The target was the bacterial transcriptional repressor NrdR, possibly represented by a single domain.

Target sequence: MRCPKCHNQDTKVVDSRDTNDNKETRRRRECEKCTHRFTTFERVETSNFIVIKKNGTREAYDREKVERGIWKACEKRPVTQEQVKHLIDVLEEQWSSLSKEVSSNQIGEDVMDSLKNLDEVAYIRFASVYRQFKDVESFKKELSKLLER

The site combined a largely hydrophobic helical surface with neighbouring loops rich in charged residues. A 64-residue minibinder met it through its second and third helices and the loop between them.

Starting binder: MSEVVREIIREARERLEKLKGGREARDRLGASFFMDVVNKYPDLTLKDILEIFSAIEEILKELN

Every structure and every effect on binding described here was computed, and none was measured. Residues numbered up to 64 belong to the binder and all higher numbers to the target. Each mutant was built on and compared with the best design so far, called the baseline.

D27S/P42K was predicted to be beneficial. In helix 2, D27 had only grazed the target, whereas S27 hydrogen-bonded to E137 and the V136 backbone. In the loop, K42 kept the proline's packing against E75 and K76 and added a salt bridge to E75. The backbones of K42 and Y41 also gained hydrogen bonds to R125, although the lysine's charge lay close to that arginine. Either edit could have supplied the gain, and both entered the baseline.

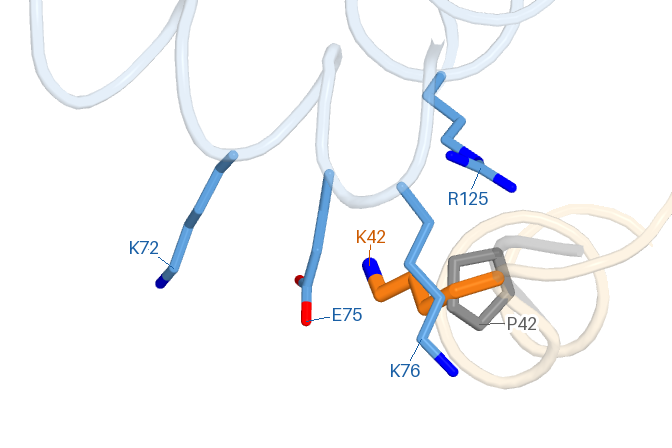
P42K beside K72, E75, K76 and R125, with the old side chain gray, the new one orange and target residues blue. These views use one predicted model apiece and draw its polar contacts as dashes; a bond that most other predictions lack is treated as absent in the text.

N39Q/D43E, which lengthened two side chains without changing their chemistry, was also predicted to be beneficial. Q39 in helix 2 retained the hydrogen bond to S128 and reached further, to V129 and the R125 backbone. E43 in the loop kept the salt bridge to K76 and packed against it as well. The extra reach probably suited these partners, and both edits were carried forward.

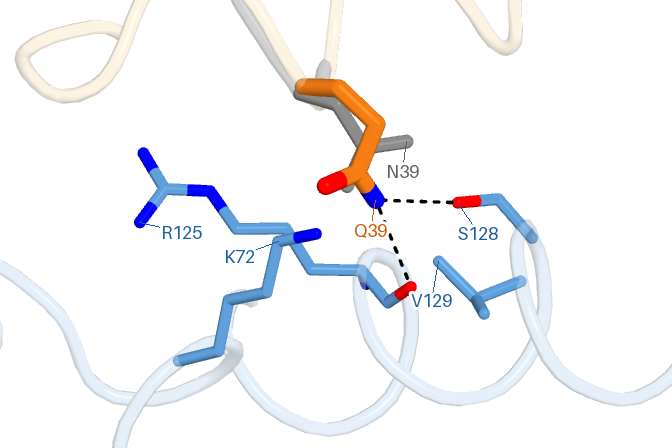
N39Q with target K72, R125, S128 and V129.

S27Y/F53D was predicted to be strongly deleterious, and the complex could not be modelled reliably. F53 in helix 3 had rested against V136, F139, K140 and L143, a mostly nonpolar patch where an aspartate would be costly to bury. The tyrosine may also have disturbed the hydrogen bonds at position 27.

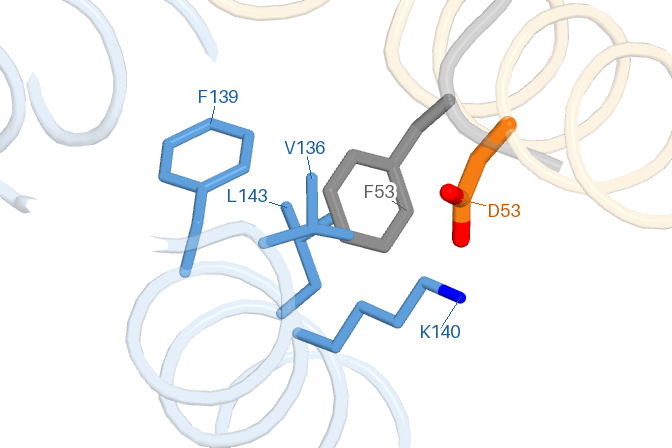
F53D with target V136, F139, K140 and L143.

For Y41D/K42Q, the predicted effect was strongly deleterious. D41 lost the backbone hydrogen bond to R125, and the neutral Q42 made no lasting contact, giving up the salt bridge to E75. Q39 also lost its bond to the R125 backbone, suggesting that the whole segment had loosened.

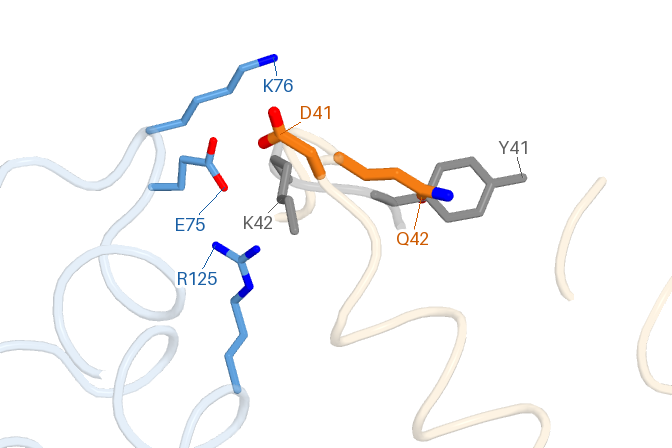
K42Q and Y41D with target E75, K76 and R125.

K42E/L46F was predicted to be strongly deleterious. With its charge reversed, residue 42 paired with K76 instead of E75, while E43 lost K76, possibly through competition. In helix 3, F46 extended the leucine's contact with E120 to I124, L143, L146 and L147, but M35 left F139. The wider hydrophobic contact did not rescue the mutant.

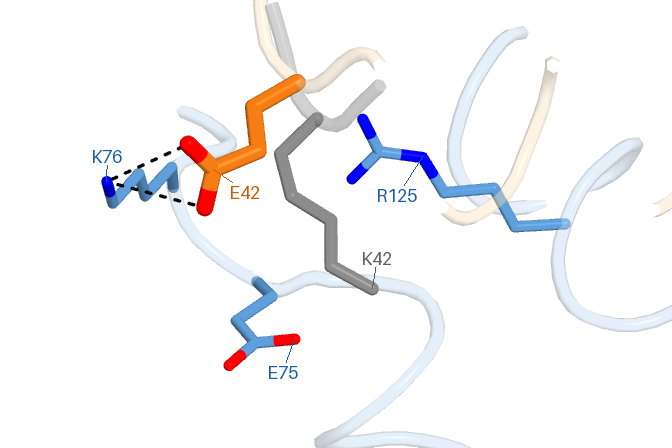
K42E with target E75, K76 and R125.

Q39W/F53W also proved strongly deleterious in the prediction. W39 kept hydrogen bonds to R125 and S128 and added packing on K72 and A73, and W53 met the same partners as F53. L50 gained L143, but M35 lost Q132 and I49 lost I124. The larger rings may have shifted the helices, though the contacts hardly explained so large a penalty.

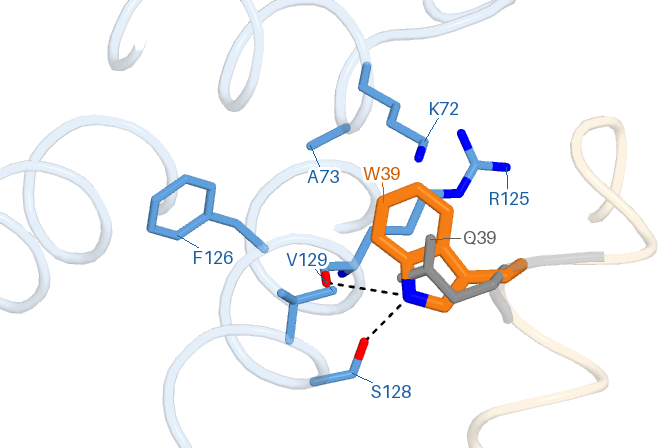
Q39W with target K72, A73, R125, F126, S128 and V129.

Q39L/L50A was predicted to be strongly deleterious and yielded no dependable structure. A leucine side chain could not reproduce the glutamine's hydrogen bonding. L50 in helix 3 had only brushed L143, so any cost of shortening it may have lain in support for neighbouring residues.

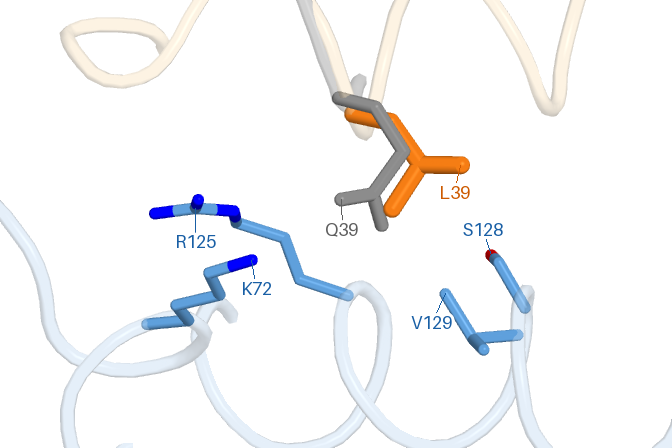
Q39L with target K72, R125, S128 and V129.

The prediction for L46R/L50K was strongly deleterious. R46 formed a salt bridge with E120 and a hydrogen bond to the L146 backbone, but came close to the similarly charged R149. K50 lay against L147, while F53 lost L143 and M35 lost Q132. Adding charges beside the hydrophobic patch may have cost more than the salt bridge returned.

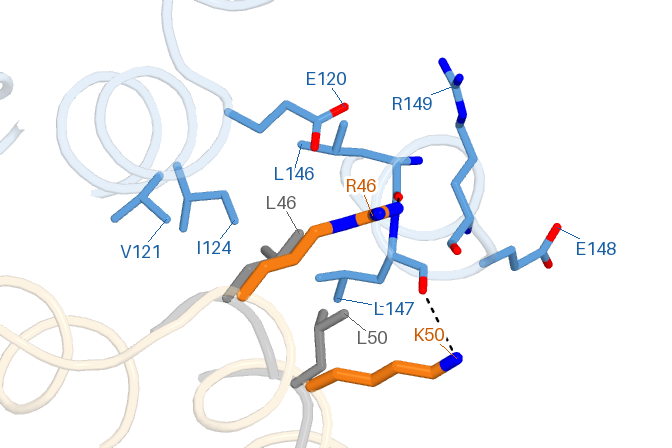
L46R and L50K with target E120, V121, I124 and L146 to R149.

F34W/M35E was predicted to be strongly deleterious, leaving the binder's placement uncertain. Both helix 2 residues had packed against F139, and M35 had also covered S128, Q132 and F133. Extra bulk and a carboxylate next to these aromatic rings were both plausible causes.

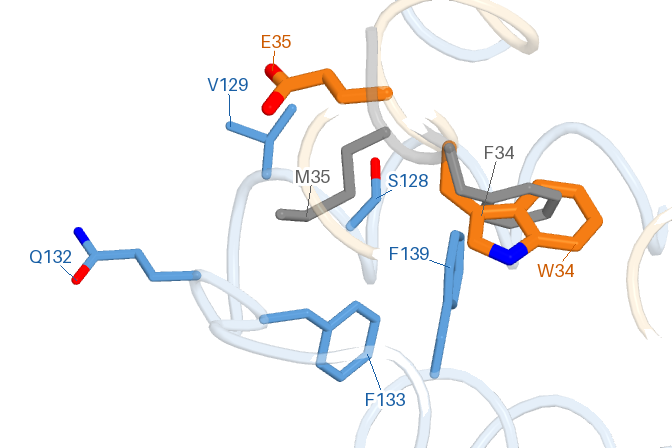
M35E and F34W with target S128, V129, Q132, F133 and F139.

K42G/E43L was likewise predicted to be strongly deleterious. The loop lost its salt bridges to E75 and K76, leaving a backbone hydrogen bond from G42 to R77 and only glancing contacts from L43. L46 and L50 gained packing on L146 and L143, but M35 lost Q132 and I49 lost I124. This was consistent with the charged pairs holding the loop in position.

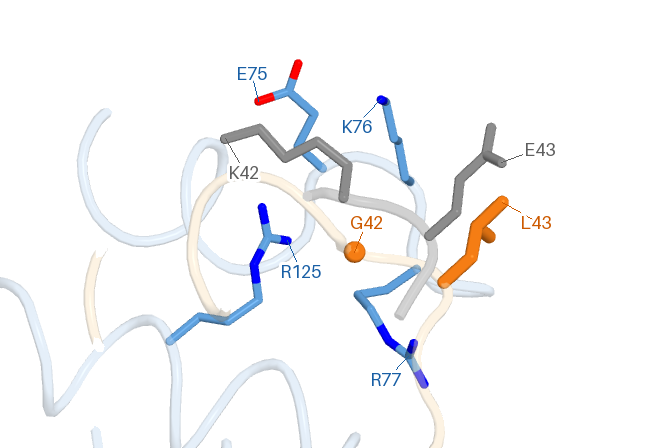
K42G and E43L with target E75, K76, R77 and R125.

With S27Y/G30V, the predicted effect was strongly deleterious, and no reliable complex emerged. S27 had bonded to the V136 backbone and E137, and G30 had just reached V136. Both mutants containing Y27 thus fared badly, suggesting little room at this end of helix 2, although neither isolated the tyrosine.

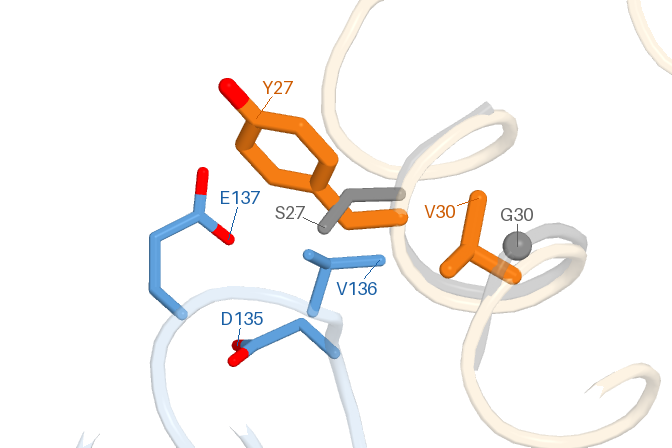
S27Y and G30V, laid onto the earlier design's pose, with target D135, V136 and E137.

F34Y/L50I, though chemically conservative, was predicted to be strongly deleterious. Y34 still packed against F139, I50 met L147 rather than L143, and M35 lost F139. These small changes did not account for the size of the effect.

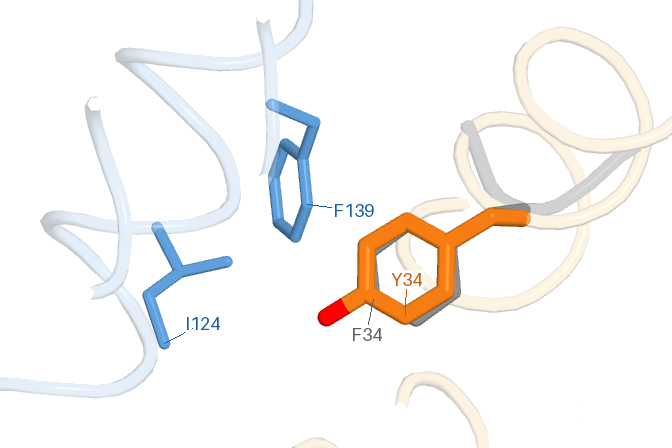
F34Y with target I124 and F139.

R28D/K42D was predicted to be strongly deleterious and gave no trustworthy arrangement of the chains. R28 in helix 2 had been only marginally in contact with K134 and D135. The two reversals could have set aspartates against D135 and E75, replacing attraction with repulsion.

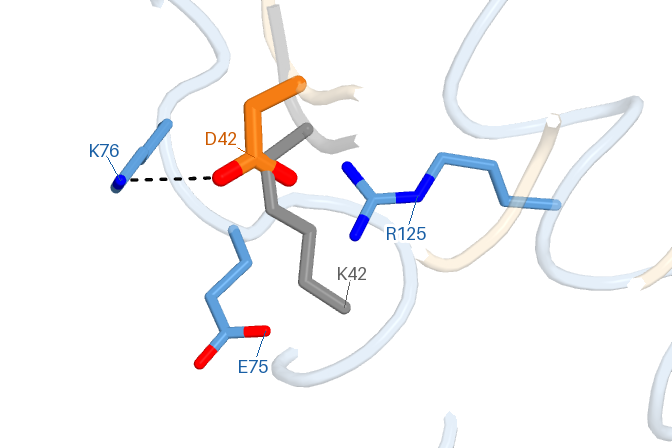
K42D with target E75, K76 and R125.

For K42R/L50E, the prediction was again strongly deleterious. Despite keeping the positive charge, R42 did not pair with E75, and instead packed and hydrogen-bonded at K76 and R77. E50 scarcely reached L147, and M35 lost Q132. Charge alone therefore seemed insufficient at position 42, though a carboxylate near the target's leucines could also have been responsible.

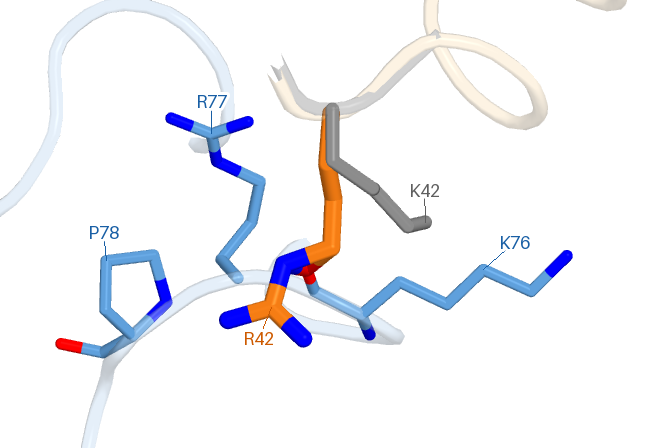
K42R with target K76, R77 and P78, the old binder laid onto the new pose.

L46M/L50Q was predicted to be deleterious, though less severely. M46 spread from E120 to V121, I124 and L146, while the polar Q50 only skimmed L147. I49 lost I124 and M35 lost F139, so the methionine may have gained its contacts partly at a neighbour's expense.

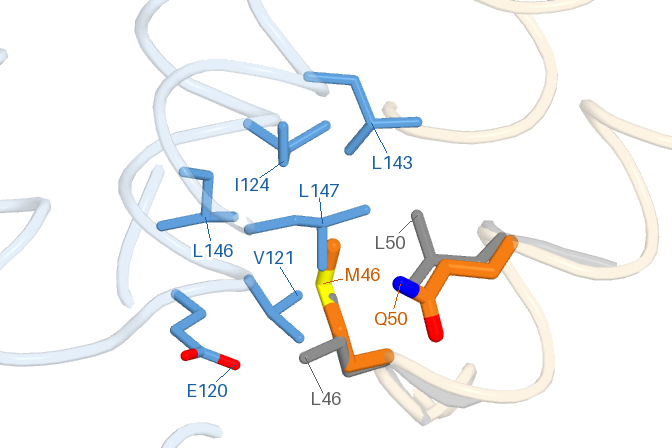
L46M and L50Q with target E120, V121, I124, L143, L146 and L147.

A31R/K42R was predicted to be strongly deleterious, with no credible model of the complex. A31 in helix 2 had sat against D135 and V136, where an arginine may have been too large despite the nearby acid. R42 again shared the result with another edit, so its own cost remained unknown.

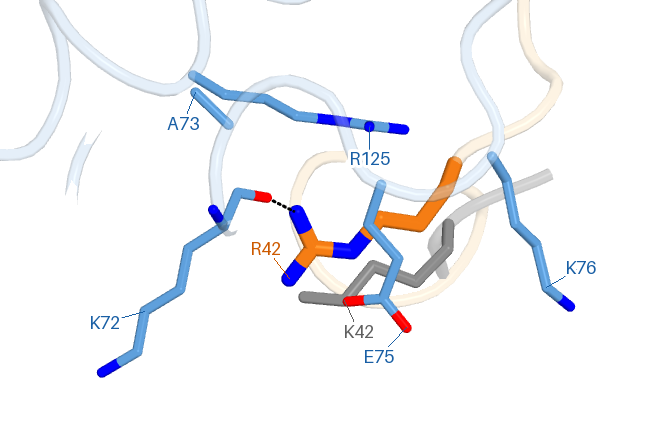
K42R with target K72, A73, E75, K76 and R125.

F34M/I52V was predicted to be beneficial. M34 kept the contact with F139, and position 52 in helix 3 stayed off the target before and after. A31 exchanged V136 for F133, L50 packed against L143, and M35 lost F139. Smaller side chains may have let the helices settle differently, but the contacts did not identify a cause. Both edits joined the baseline.

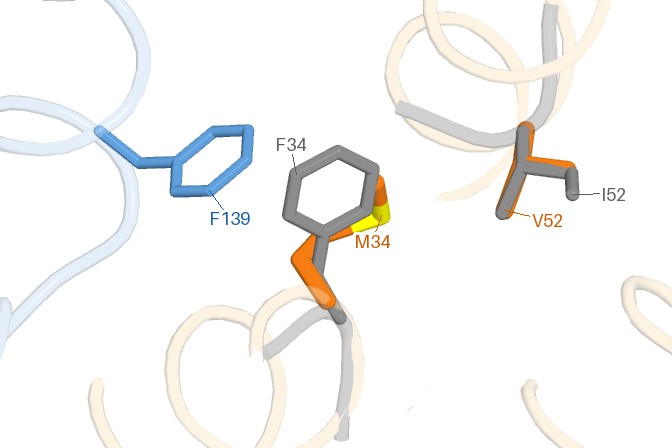
F34M and I52V with target F139.

E11L/K61A was predicted to be neutral. Neither position, in helices 1 and 3 respectively, made persistent contact with the target in either form, which probably explained the tolerance. The edits were not retained.

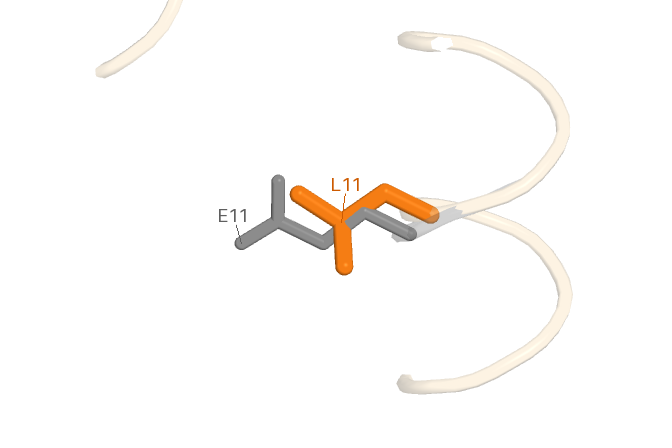
E11L, with no target residue near enough to be drawn.

The predicted effect of E11L/I56V was also neutral. L11 again stayed clear of the target, and V56 in helix 3 gained only a faint contact with V136. The baseline was unchanged.

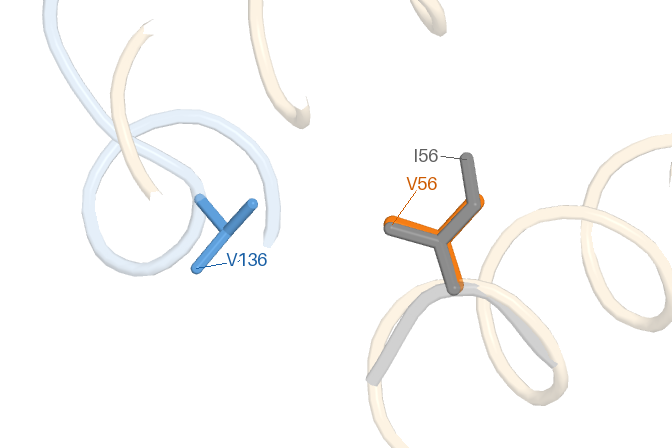
I56V with target V136.

The best design overall was D27S/F34M/N39Q/P42K/D43E/I52V. It was predicted to be far better than the starting binder, and its interface was modelled with confidence.

Final binder: MSEVVREIIREARERLEKLKGGREARSRLGASFMMDVVQKYKELTLKDILEVFSAIEEILKELN

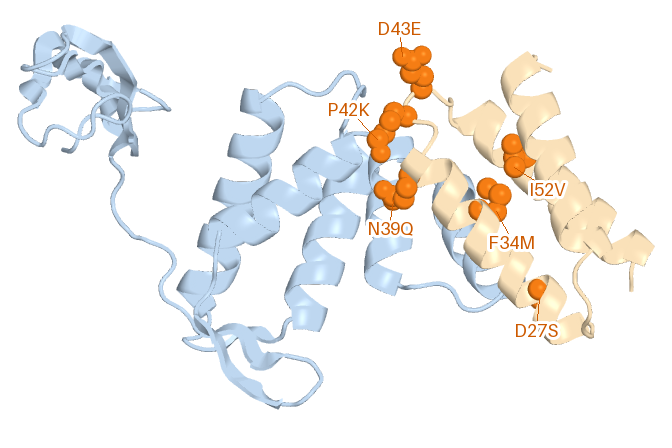
The final complex, with the target pale blue, the binder pale orange and side chains that differ from the start as orange spheres.

Because edits came in pairs, preferences at single positions remained inferences. The predictions favored a nonpolar face, with F53 on V136, F139, K140 and L143, M34 on F139, M35 on S128, Q132 and F133, and V38 and I49 on I124. L46, L50 and L60 extended that face, and small residues at 27, 30 and 31 suited the stretch around V136, with S27 bonding to its backbone. Around this core they favored Q39 bonding to R125 and S128, and salt bridges from K42 to E75, E43 to K76 and E57 to K140, the last never varied.

The predictions argued against adding charge to the nonpolar face, enlarging residues 27, 30, 31, 34, 39 or 53, and replacing K42 or L50. Additional contacts were no guarantee of a predicted gain, particularly when established ones were lost.